# Mutating a nanobody against holo-[acyl-carrier-protein] synthase

The target was holo-[acyl-carrier-protein] synthase from Enterobacterales.

Target sequence: MRQEKEMSIIGLGVDLIKIERIRKIIFVYKNKFARRILSKREWIEYQNYKKDKAEFLAKRFSVKEAVSKALGTGMSSGIFFNQIEILHEKNTGKPILNPLGNLKLFFKKLGIHNTMISISDEKNYAFSIVTMEK

Starting nanobody, numbered sequentially along the chain: QVQLQESGGGLVQAGGSLRLSCAASGSINSDTVFGWYRQAPGKEREFVAAITHEGITAYADSVKGRFTISRDNAKNTVYLQMNSLKPEDTAVYYCAVIDLTPSRQYYWGQGTQVTVSS

Predicted structure:
């Protein structure tokens, strides 16, 4: 059943994933997983990341899952995780969604003007919440 | 249908504290996330904090260390303890609940005003 009380909100998505699950995927698949889910700029950031790379990928995977859930269509509409580019504001570090390729067109079609993103890690989980407004 | 009711807002001086509450009534699944959002006049709504049923939290960077989210699962109630309040925290604060089941239902409260004077 869908929300009906908040008129400007068009989607809300949440994802929670264990960082250890991502670490196991990296152990098995090395860079293949990261290359599937990261944009070109995120890949460069990942390669230069000096802390736990499993933490980096878990955060990116969880937020991209949350975006897909907020859109309500998932990946079946020709939208891929590497089109969901997560950047950070230079002064604040605030996460910003930069839609690429077909996702950019999809955002325009839906009239999405504001995307709120929170990405955190706690107790070995990556936790992301995404809210989209017209 | 879930109904959310925020309370605890008001006027407070900078440096002060407030505690917001949000009670959910109606049919609610145990696998939920509660969140707080806020909207200042002339600005877009922003995320403040969220908490899972298991107590895993997320905070906006602007409130981290000053605000604490908590929940009482037996009462289906979420709280936001706001300490060291700044004029920039002035906004209408909205409670949300997100059902994590495949239906992904979500609900919003009507909001409570927080005003921080300098």
């Amino acid at each position: 059943m869908r929300q009906e009380k908040e008129m400007s909100i068009i989607g809300l998505g949440v994802d929670l994933i264990k960082i250890e699950r991502i670490r196991k995927i990296i152990f098995v698949y090395k860079n293949k997983f990261a290359r599937r889910i990261l944009s070109k700029r995120e890949w460069i950031e990942y390669q230069n990341y000096k802390k736990d790379k499993a933490e980096f990928l878990a955060k990116r995977f969880s937020v991209k899952e949350a975006v897909s859930k907020a859109l309500g269509t998932g990946m079946s509409s020709g939208i891929f995780f590497n089109q969901i580019e997560i950047l950070h504001e230079k002064n604040t570090g605030k996460p910003i969604l930069n839609p690429l390729g077909n996702l950019k067109l999809f955002f325009k079609k839906l009239g999405i003007h504001n995307t709120m993103i929170s990405i955190s890690d706690e107790k070995n989980y990556a936790f992301s919440i995404v809210t989209m407004e017209k | 249908q879930v109904q959310l009711q925020e309370s605890g807002g008001g006027l407070v001086q900078a440096g002060g504290s407030l505690r917001l509450s949000c009670a959910a009534s109606g049919s609610i699944n145990s696998d939920t996330v509660f969140g707080w959002y806020r909207q200042a006049p002339g600005k877009e709504r922003e995320f403040v904090a969220a908490i899972t049923h298991e107590g895993i939290t997320a905070y906006a960077d602007s409130v981290k260390g000053r605000f604490t989210i908590s929940r009482d699962n037996a009462k289906n109630t979420v709280y936001l303890q706001m300490n060291s309040l700044k004029p920039e925290d002035t906004a209408v604060y909205y409670c949300a609940v997100i059902d994590l089941t495949p239906s992904r239902q979500y609900y919003w409260g009507q909001g409570t005003q927080v005003t921080v004077s300098s």

However plausible they sound, all the structures and binding effects here were computed, not measured.

## I56A

We began in the nanobody's CDR2, where Ile56 rested against target Leu16, Tyr125 and Phe127. Trimming it to alanine was predicted to weaken binding greatly. The design had no reliable placement on the target. A lone methyl group probably could not cover the hydrophobic patch that isoleucine had reached.

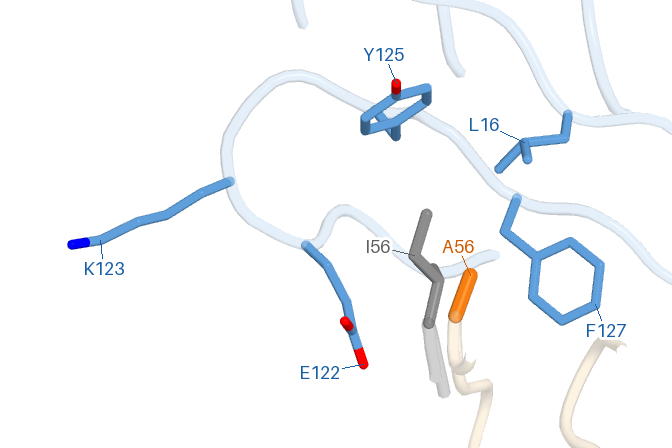
I56A beside target Leu16, Tyr125 and Phe127, with the old side chain gray, the new one orange and target residues blue. Only one of the repeated predictions is pictured each time, with dashes for its possible hydrogen bonds; the text follows the consensus of the predictions, so the two can differ.

## G55F, A58L and Y106M

In CDR2, Gly55 grazed target Glu122 and Lys123, and Ala58 touched Phe127. In CDR3, Tyr106 lay against target Leu12.

The combined change was predicted to hurt binding. Leu58 reached further along the target's strands and Met106 added target Thr131, while Phe55 found no lasting partner. But the nanobody's Tyr37 lost its hydrogen bond to target Thr131, and Ile56 lost target Phe127. The new contacts may have displaced better ones.

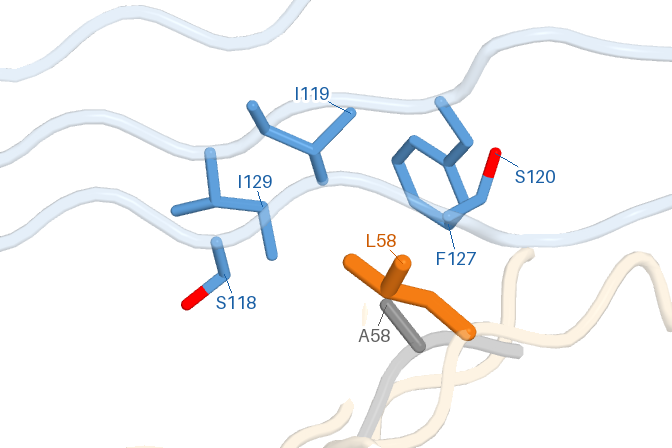
A58L beside target Ser118, Ser120, Phe127 and Ile129.

## Y59L, R104L and Y106T

Tyr59 in CDR2 brushed target Ser118, while in CDR3 Arg104 leaned on target Lys69 and Tyr106 on Leu12.

Once these mutations were in the sequence, predicted affinity was lower. Leu104 and Thr106 kept the same partners, and Leu59 had no consistent contact. Smaller side chains may have buried less surface, but the contacts did little to explain the decline.

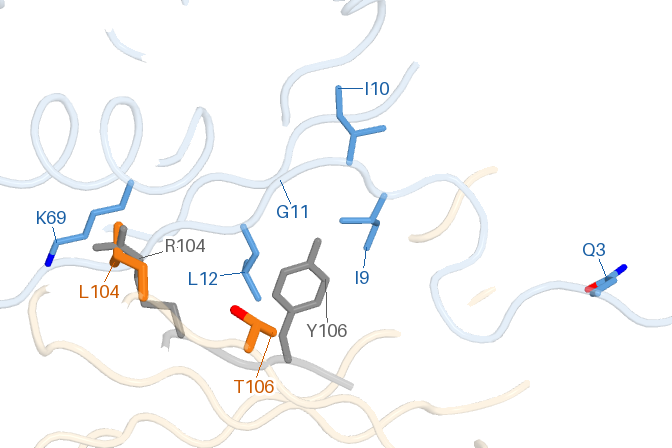
Y106T and R104L near target Gly11, Leu12 and Lys69.

## A50V, E54D and G55T

All of these fell in CDR2. Ala50 sat against target Phe127 and Ile129, Glu54 skimmed Lys123, and Gly55 skimmed Glu122 and Lys123.

Under this variant, the modelled interaction was strongly disfavoured, with no dependable binding arrangement. Valine may have crowded the space at position 50, or the loop may have needed glycine's flexibility. The effects could not be separated.

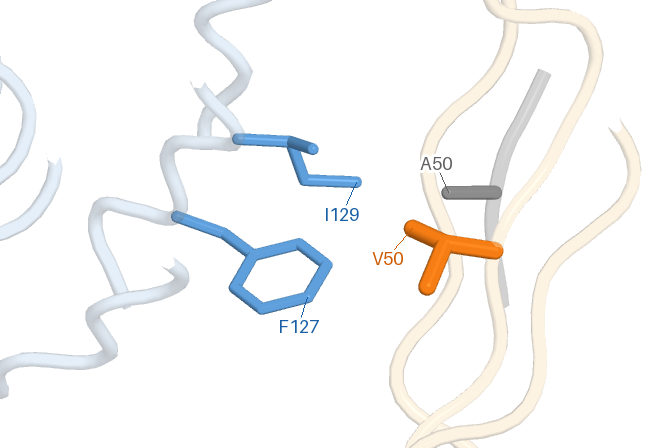
A50V beside target Phe127 and Ile129.

## S103Q, R104E and Y107A

Of these CDR3 residues, only Arg104 consistently met the target, at Lys69. The predicted binding outlook was likely neutral.

None of the new side chains held a contact, and the nanobody's Thr57 lost its backbone hydrogen bond to target Glu122. Since even a charge reversal was tolerated, Arg104 seemed to contribute little at this stage.

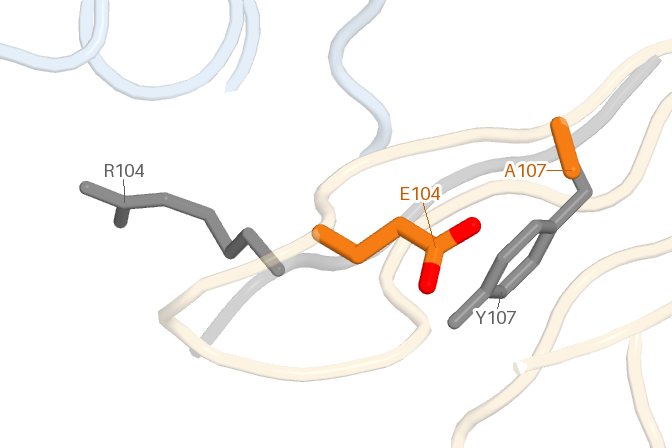
R104E and Y107A, with the old binder laid onto the new pose and no target residue near enough to draw.

## A58V, R104G and Y106G

Here Ala58 started against target Phe127, Arg104 against Lys69 and Tyr106 against Leu12. Our model estimated that the mutations together diminished binding.

Val58 added target Ser118 and Ser120, but both glycines merely brushed Leu12. Removing the tyrosine ring plausibly cost hydrophobic contact, and the glycines may have loosened CDR3.

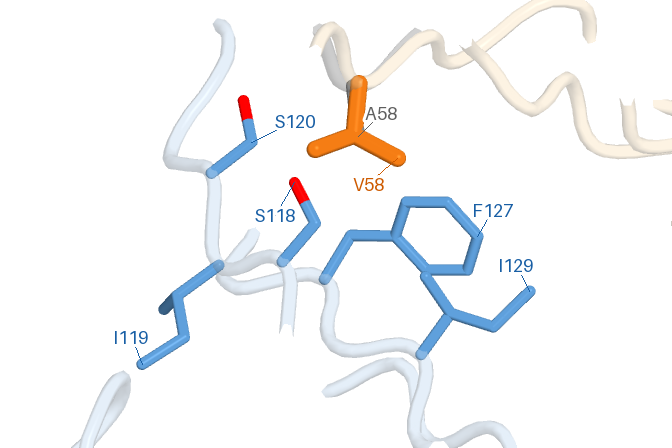
A58V beside target Ser118, Ser120, Phe127 and Ile129.

## S103M

Ser103 in CDR3 had no regular partner on the target. Methionine was predicted to leave binding essentially unchanged. It found no partner either, and a hydrophobic side chain presumably offered little with nothing to bury against.

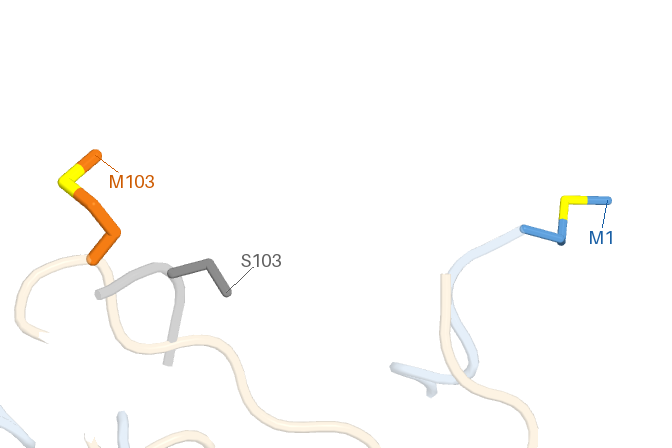
S103M, with target Met1 drawn.

## A50K, Y106W and Y107K

Ala50 touched target Phe127 and Ile129, Tyr106 touched Leu12, and Tyr107 was free of the target.

This change was predicted to hurt binding badly, and no trustworthy complex emerged. A long, charged lysine seemed ill suited to the hydrophobic surroundings of position 50, although the other mutations could also have contributed.

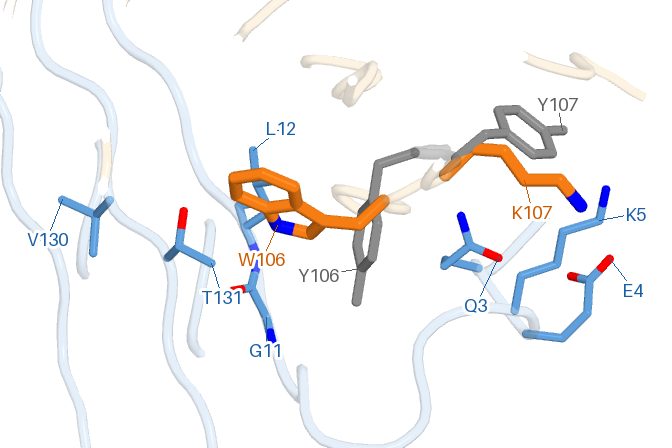
Y106W and Y107K laid onto the earlier design's pose, near target Gly11, Leu12 and Thr131.

## A58R

Now Ala58, the neighbour of target Phe127, changed alone. With arginine in the sequence, affinity was expected to be lower, and the nanobody's position became uncertain. Arginine was probably too long, or too costly to bury, against the target's strands.

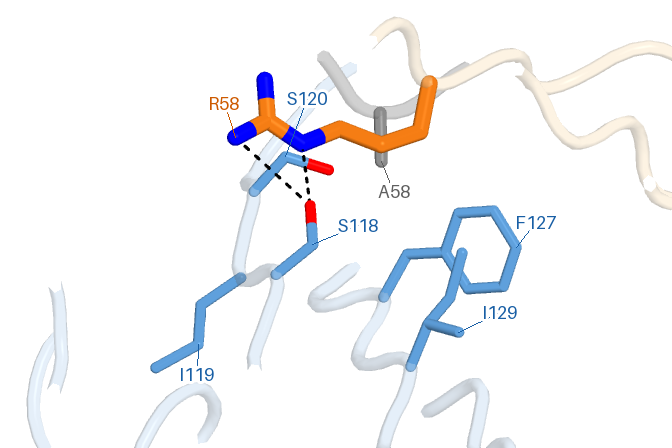
A58R beside target Ser118, Ser120, Phe127 and Ile129.

## D31N

Asp31 in CDR1 made no lasting contact with the target. Under the asparagine variant, the modelled interaction was favoured, and this design replaced the starting sequence as the current lead.

Asn31 did not engage the target either. Elsewhere, the nanobody's Leu100 gained contact with target Asp15 and a backbone hydrogen bond to Lys69, and its Glu44 met target Glu133. Removing a negative charge may have helped the loops settle, but any such effect was indirect.

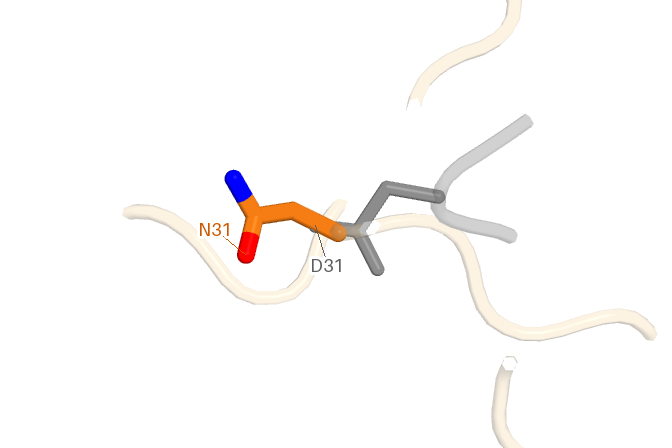
D31N, with no target residue near enough to draw.

## A50F, L100D and Y106Q

In the current lead, Ala50 met target Phe127 and Ile129, and Tyr106 met Leu12. Leu100 in CDR3 lay along target Val14, Asp15 and Leu16, with its backbone bonded to Lys69.

The predicted outlook was strongly negative, and the nanobody docked differently. Phe50 now met target Leu16, Tyr125 and Phe127, Asp100 formed a salt bridge with Arg21, and Gln106 hydrogen-bonded to the backbone of Leu12 and Val14. These attractive contacts apparently did not repay the loss of the earlier fit.

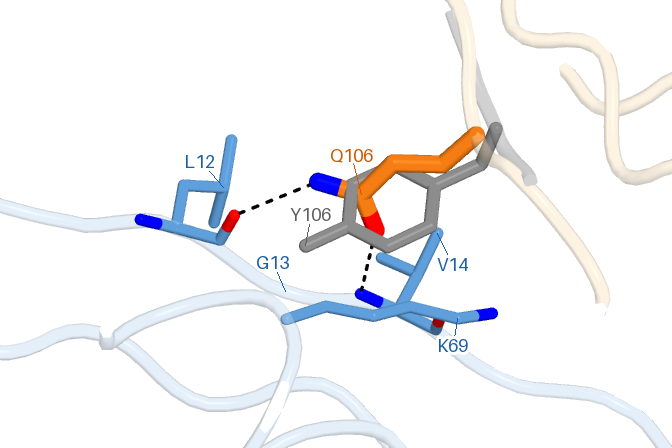
Y106Q near target Leu12, Gly13, Val14 and Lys69, with the old binder laid onto the new pose.

## L100R

Next Leu100 alone was replaced, at its site beside target Val14, Asp15, Leu16 and Lys69. Our model estimated that arginine boosted binding, and the current lead now carried D31N and L100R.

Arg100 kept target Val14, Leu16 and the backbone bond to Lys69, while the nanobody's Tyr106 gained target Gly11. Arginine's long hydrocarbon stem probably stood in for leucine. No salt bridge appeared, so the contacts only partly explained the gain.

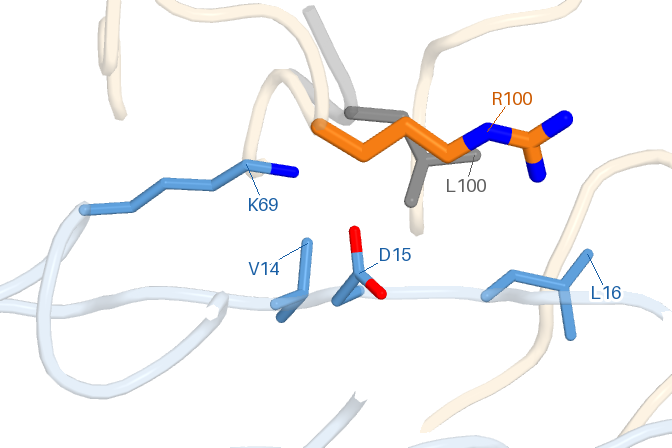
L100R beside target Val14, Asp15, Leu16 and Lys69.

## T57Y, R100E and R104L

Thr57 in CDR2 bonded through its backbone to target Ser120 and Glu122, and through its side chain to Glu122. Arg100 held the contacts just described, and Arg104 lay against target Lys69, Gly72 and Thr73.

These mutations were predicted to weaken binding sharply. Tyr57 kept the bond to target Ser120 but only rested against Glu122. Glu100 retained just target Val14, and Leu104 made glancing contacts. Lost hydrogen bonds were a likely cause, perhaps compounded by a negative charge near target Asp15.

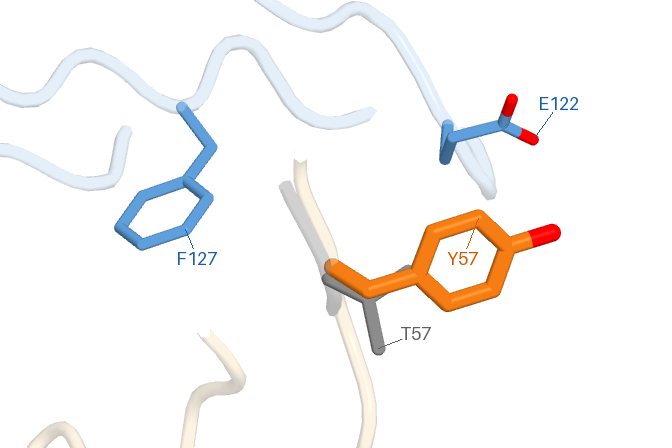
T57Y beside target Glu122 and Phe127.

## T52I, E54P and T101S

In CDR2, Thr52 touched target Leu16 and Phe127, and Glu54 grazed Leu16 and Tyr125. Thr101 in CDR3 grazed target Lys69.

The change was predicted to hurt binding severely. Ile52 kept its partners, but Pro54 and Ser101 had none. The backbone bonds from Thr57 to target Ser120 and from Arg100 to target Lys69 both disappeared, suggesting distorted loops, possibly through proline's rigidity.

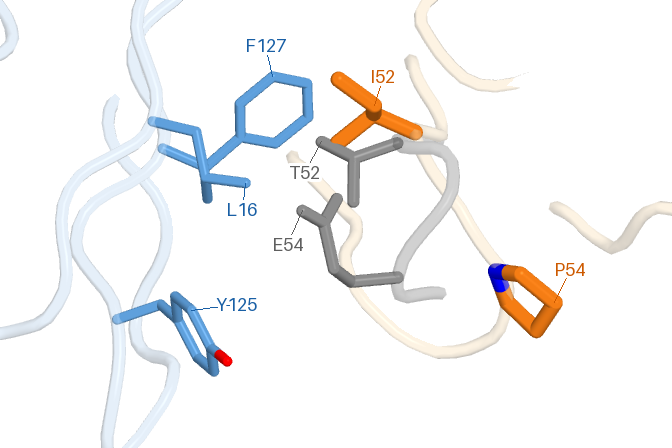
T52I and E54P near target Leu16, Tyr125 and Phe127.

## I56E, T57N and R104W

Ile56 covered target Leu16, Glu122, Tyr125 and Phe127, Thr57 bonded to Ser120 and Glu122, and Arg104 met Lys69, Gly72 and Thr73.

Once these mutations were in, predicted affinity was far lower, with no credible docking position. Glu56 was a natural suspect, since it brought a negative charge to a hydrophobic patch beside target Glu122, but it was not tested alone.

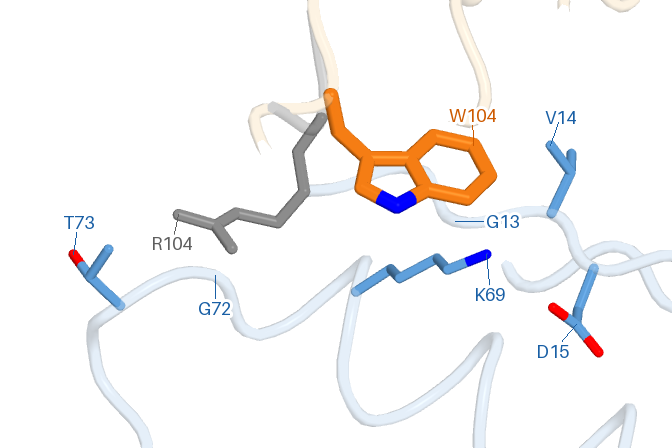
R104W laid onto the earlier design's pose, near target Lys69, Gly72 and Thr73.

## T52S, A58N and P102R

Thr52 rested on target Leu16 and Phe127, Ala58 touched Phe127, and Pro102 in CDR3 had no regular partner. Under this variant, the modelled interaction was favoured, and all three mutations joined the current lead.

Asn58 hydrogen-bonded to the backbone of target Ser118 and Phe127 and to the Ser118 side chain, while also touching Ser120 and Ile129. Ser52 and Arg102 made only light contacts, and Ser103 took over target Lys69 from Arg104 and also met Gly72. A compact amide may have satisfied polar groups that leucine and valine could not, though the credit belonged to the set.

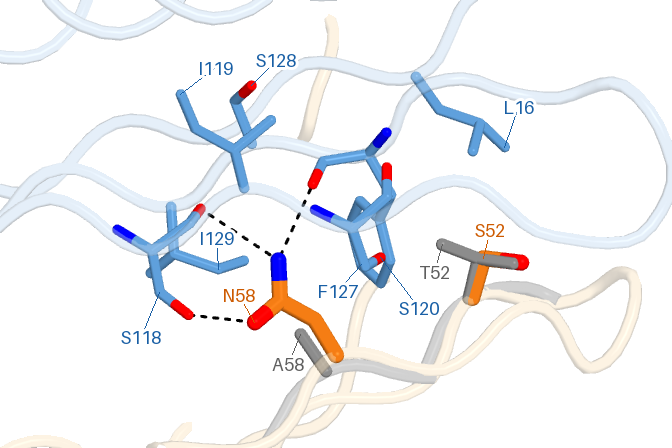
A58N and T52S near target Leu16, Ser118, Ser120, Phe127 and Ile129.

## S103R

Ser103 now lay against target Lys69 and Gly72. For arginine, the predicted outlook was likely neutral, and the current lead stayed.

Arg103 kept both contacts and added a hydrogen bond to the backbone of target Gly72. That bond may only have offset the cost of ordering a flexible side chain.

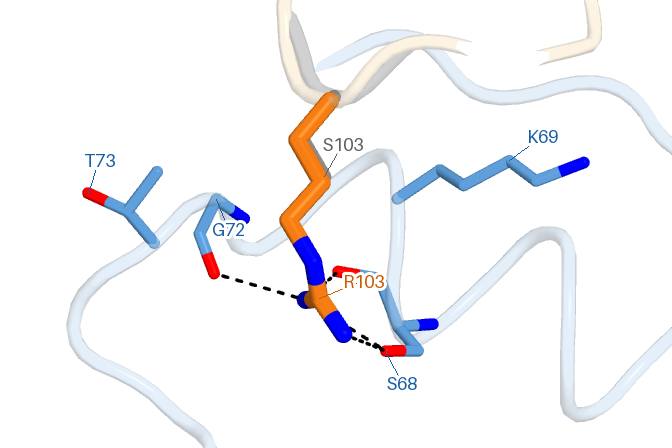
S103R beside target Ser68, Lys69, Gly72 and Thr73.

## E54V

Glu54 only skimmed target Leu16 and Tyr125. Our model estimated that valine greatly diminished binding.

Val54 held no contact, and the nanobody shifted. Its Tyr37, Arg45 and Ile56 lost packing against target Thr131, Ile9 and Glu122, respectively. The slight contacts of Glu54 could not explain so large a drop, so it may have supported the shape of CDR2.

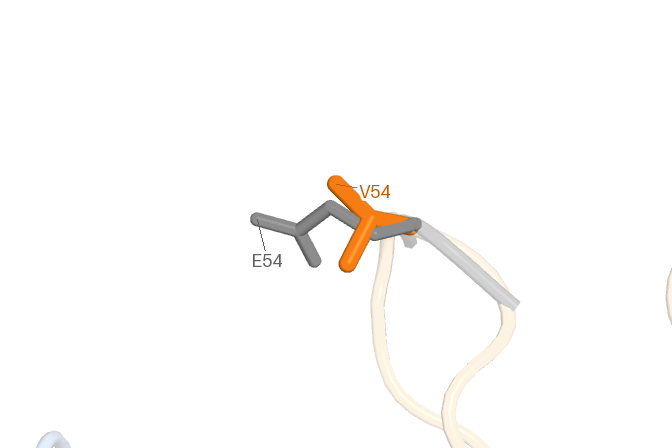
E54V, with the old binder laid onto the new pose and no target residue near enough to draw.

## What this target wants from a binder

The best design carried D31N, T52S, A58N, L100R and P102R. It was predicted to bind far better than the starting nanobody, with a confidently modelled interface.

Final sequence: QVQLQESGGGLVQAGGSLRLSCAASGSINSNTVFGWYRQAPGKEREFVAAISHEGITNYADSVKGRFTISRDNAKNTVYLQMNSLKPEDTAVYYCAVIDRTRSRQYYWGQGTQVTVSS

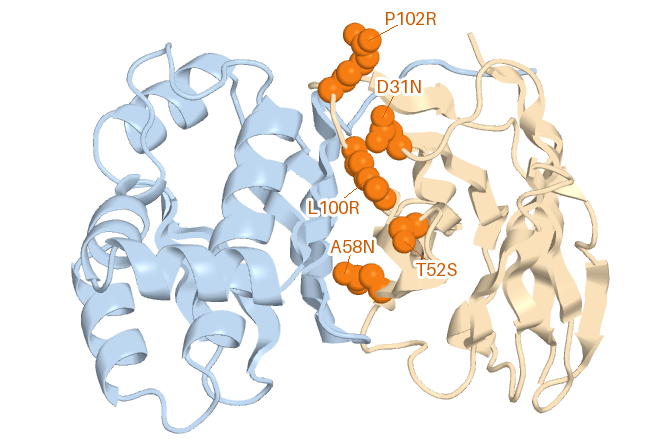
The final complex, with the target pale blue, the binder pale orange and the side chains that differ from the start as orange spheres.

The predictions favoured hydrophobic cover across the target's strands. The nanobody's Ile56 covered target Leu16, Tyr125 and Phe127, and its small Ala50 fitted against Phe127 and Ile129. Tyr106 lay on target Leu12. Val33, Tyr37, Phe47, Ile98 and Trp108 of the nanobody extended this surface but were never varied.

They also favoured well-placed hydrogen bonds: Thr57 to target Ser120 and Glu122, a compact polar Asn58 to target Ser118 and Phe127, and the backbone at position 100 to target Lys69. Arginine was preferred at 100, and neutral asparagine over aspartate at 31. Position 103 tolerated varied side chains without a predicted gain.

The predictions argued against shrinking Ile56, putting arginine at 58 or replacing Glu54, despite its light contact. Every design that enlarged Ala50, replaced Thr57 or Tyr106, or made position 100 acidic also fared worse, though always alongside other mutations. Overall, they favoured keeping the existing fit, since extra contacts often came with no predicted benefit.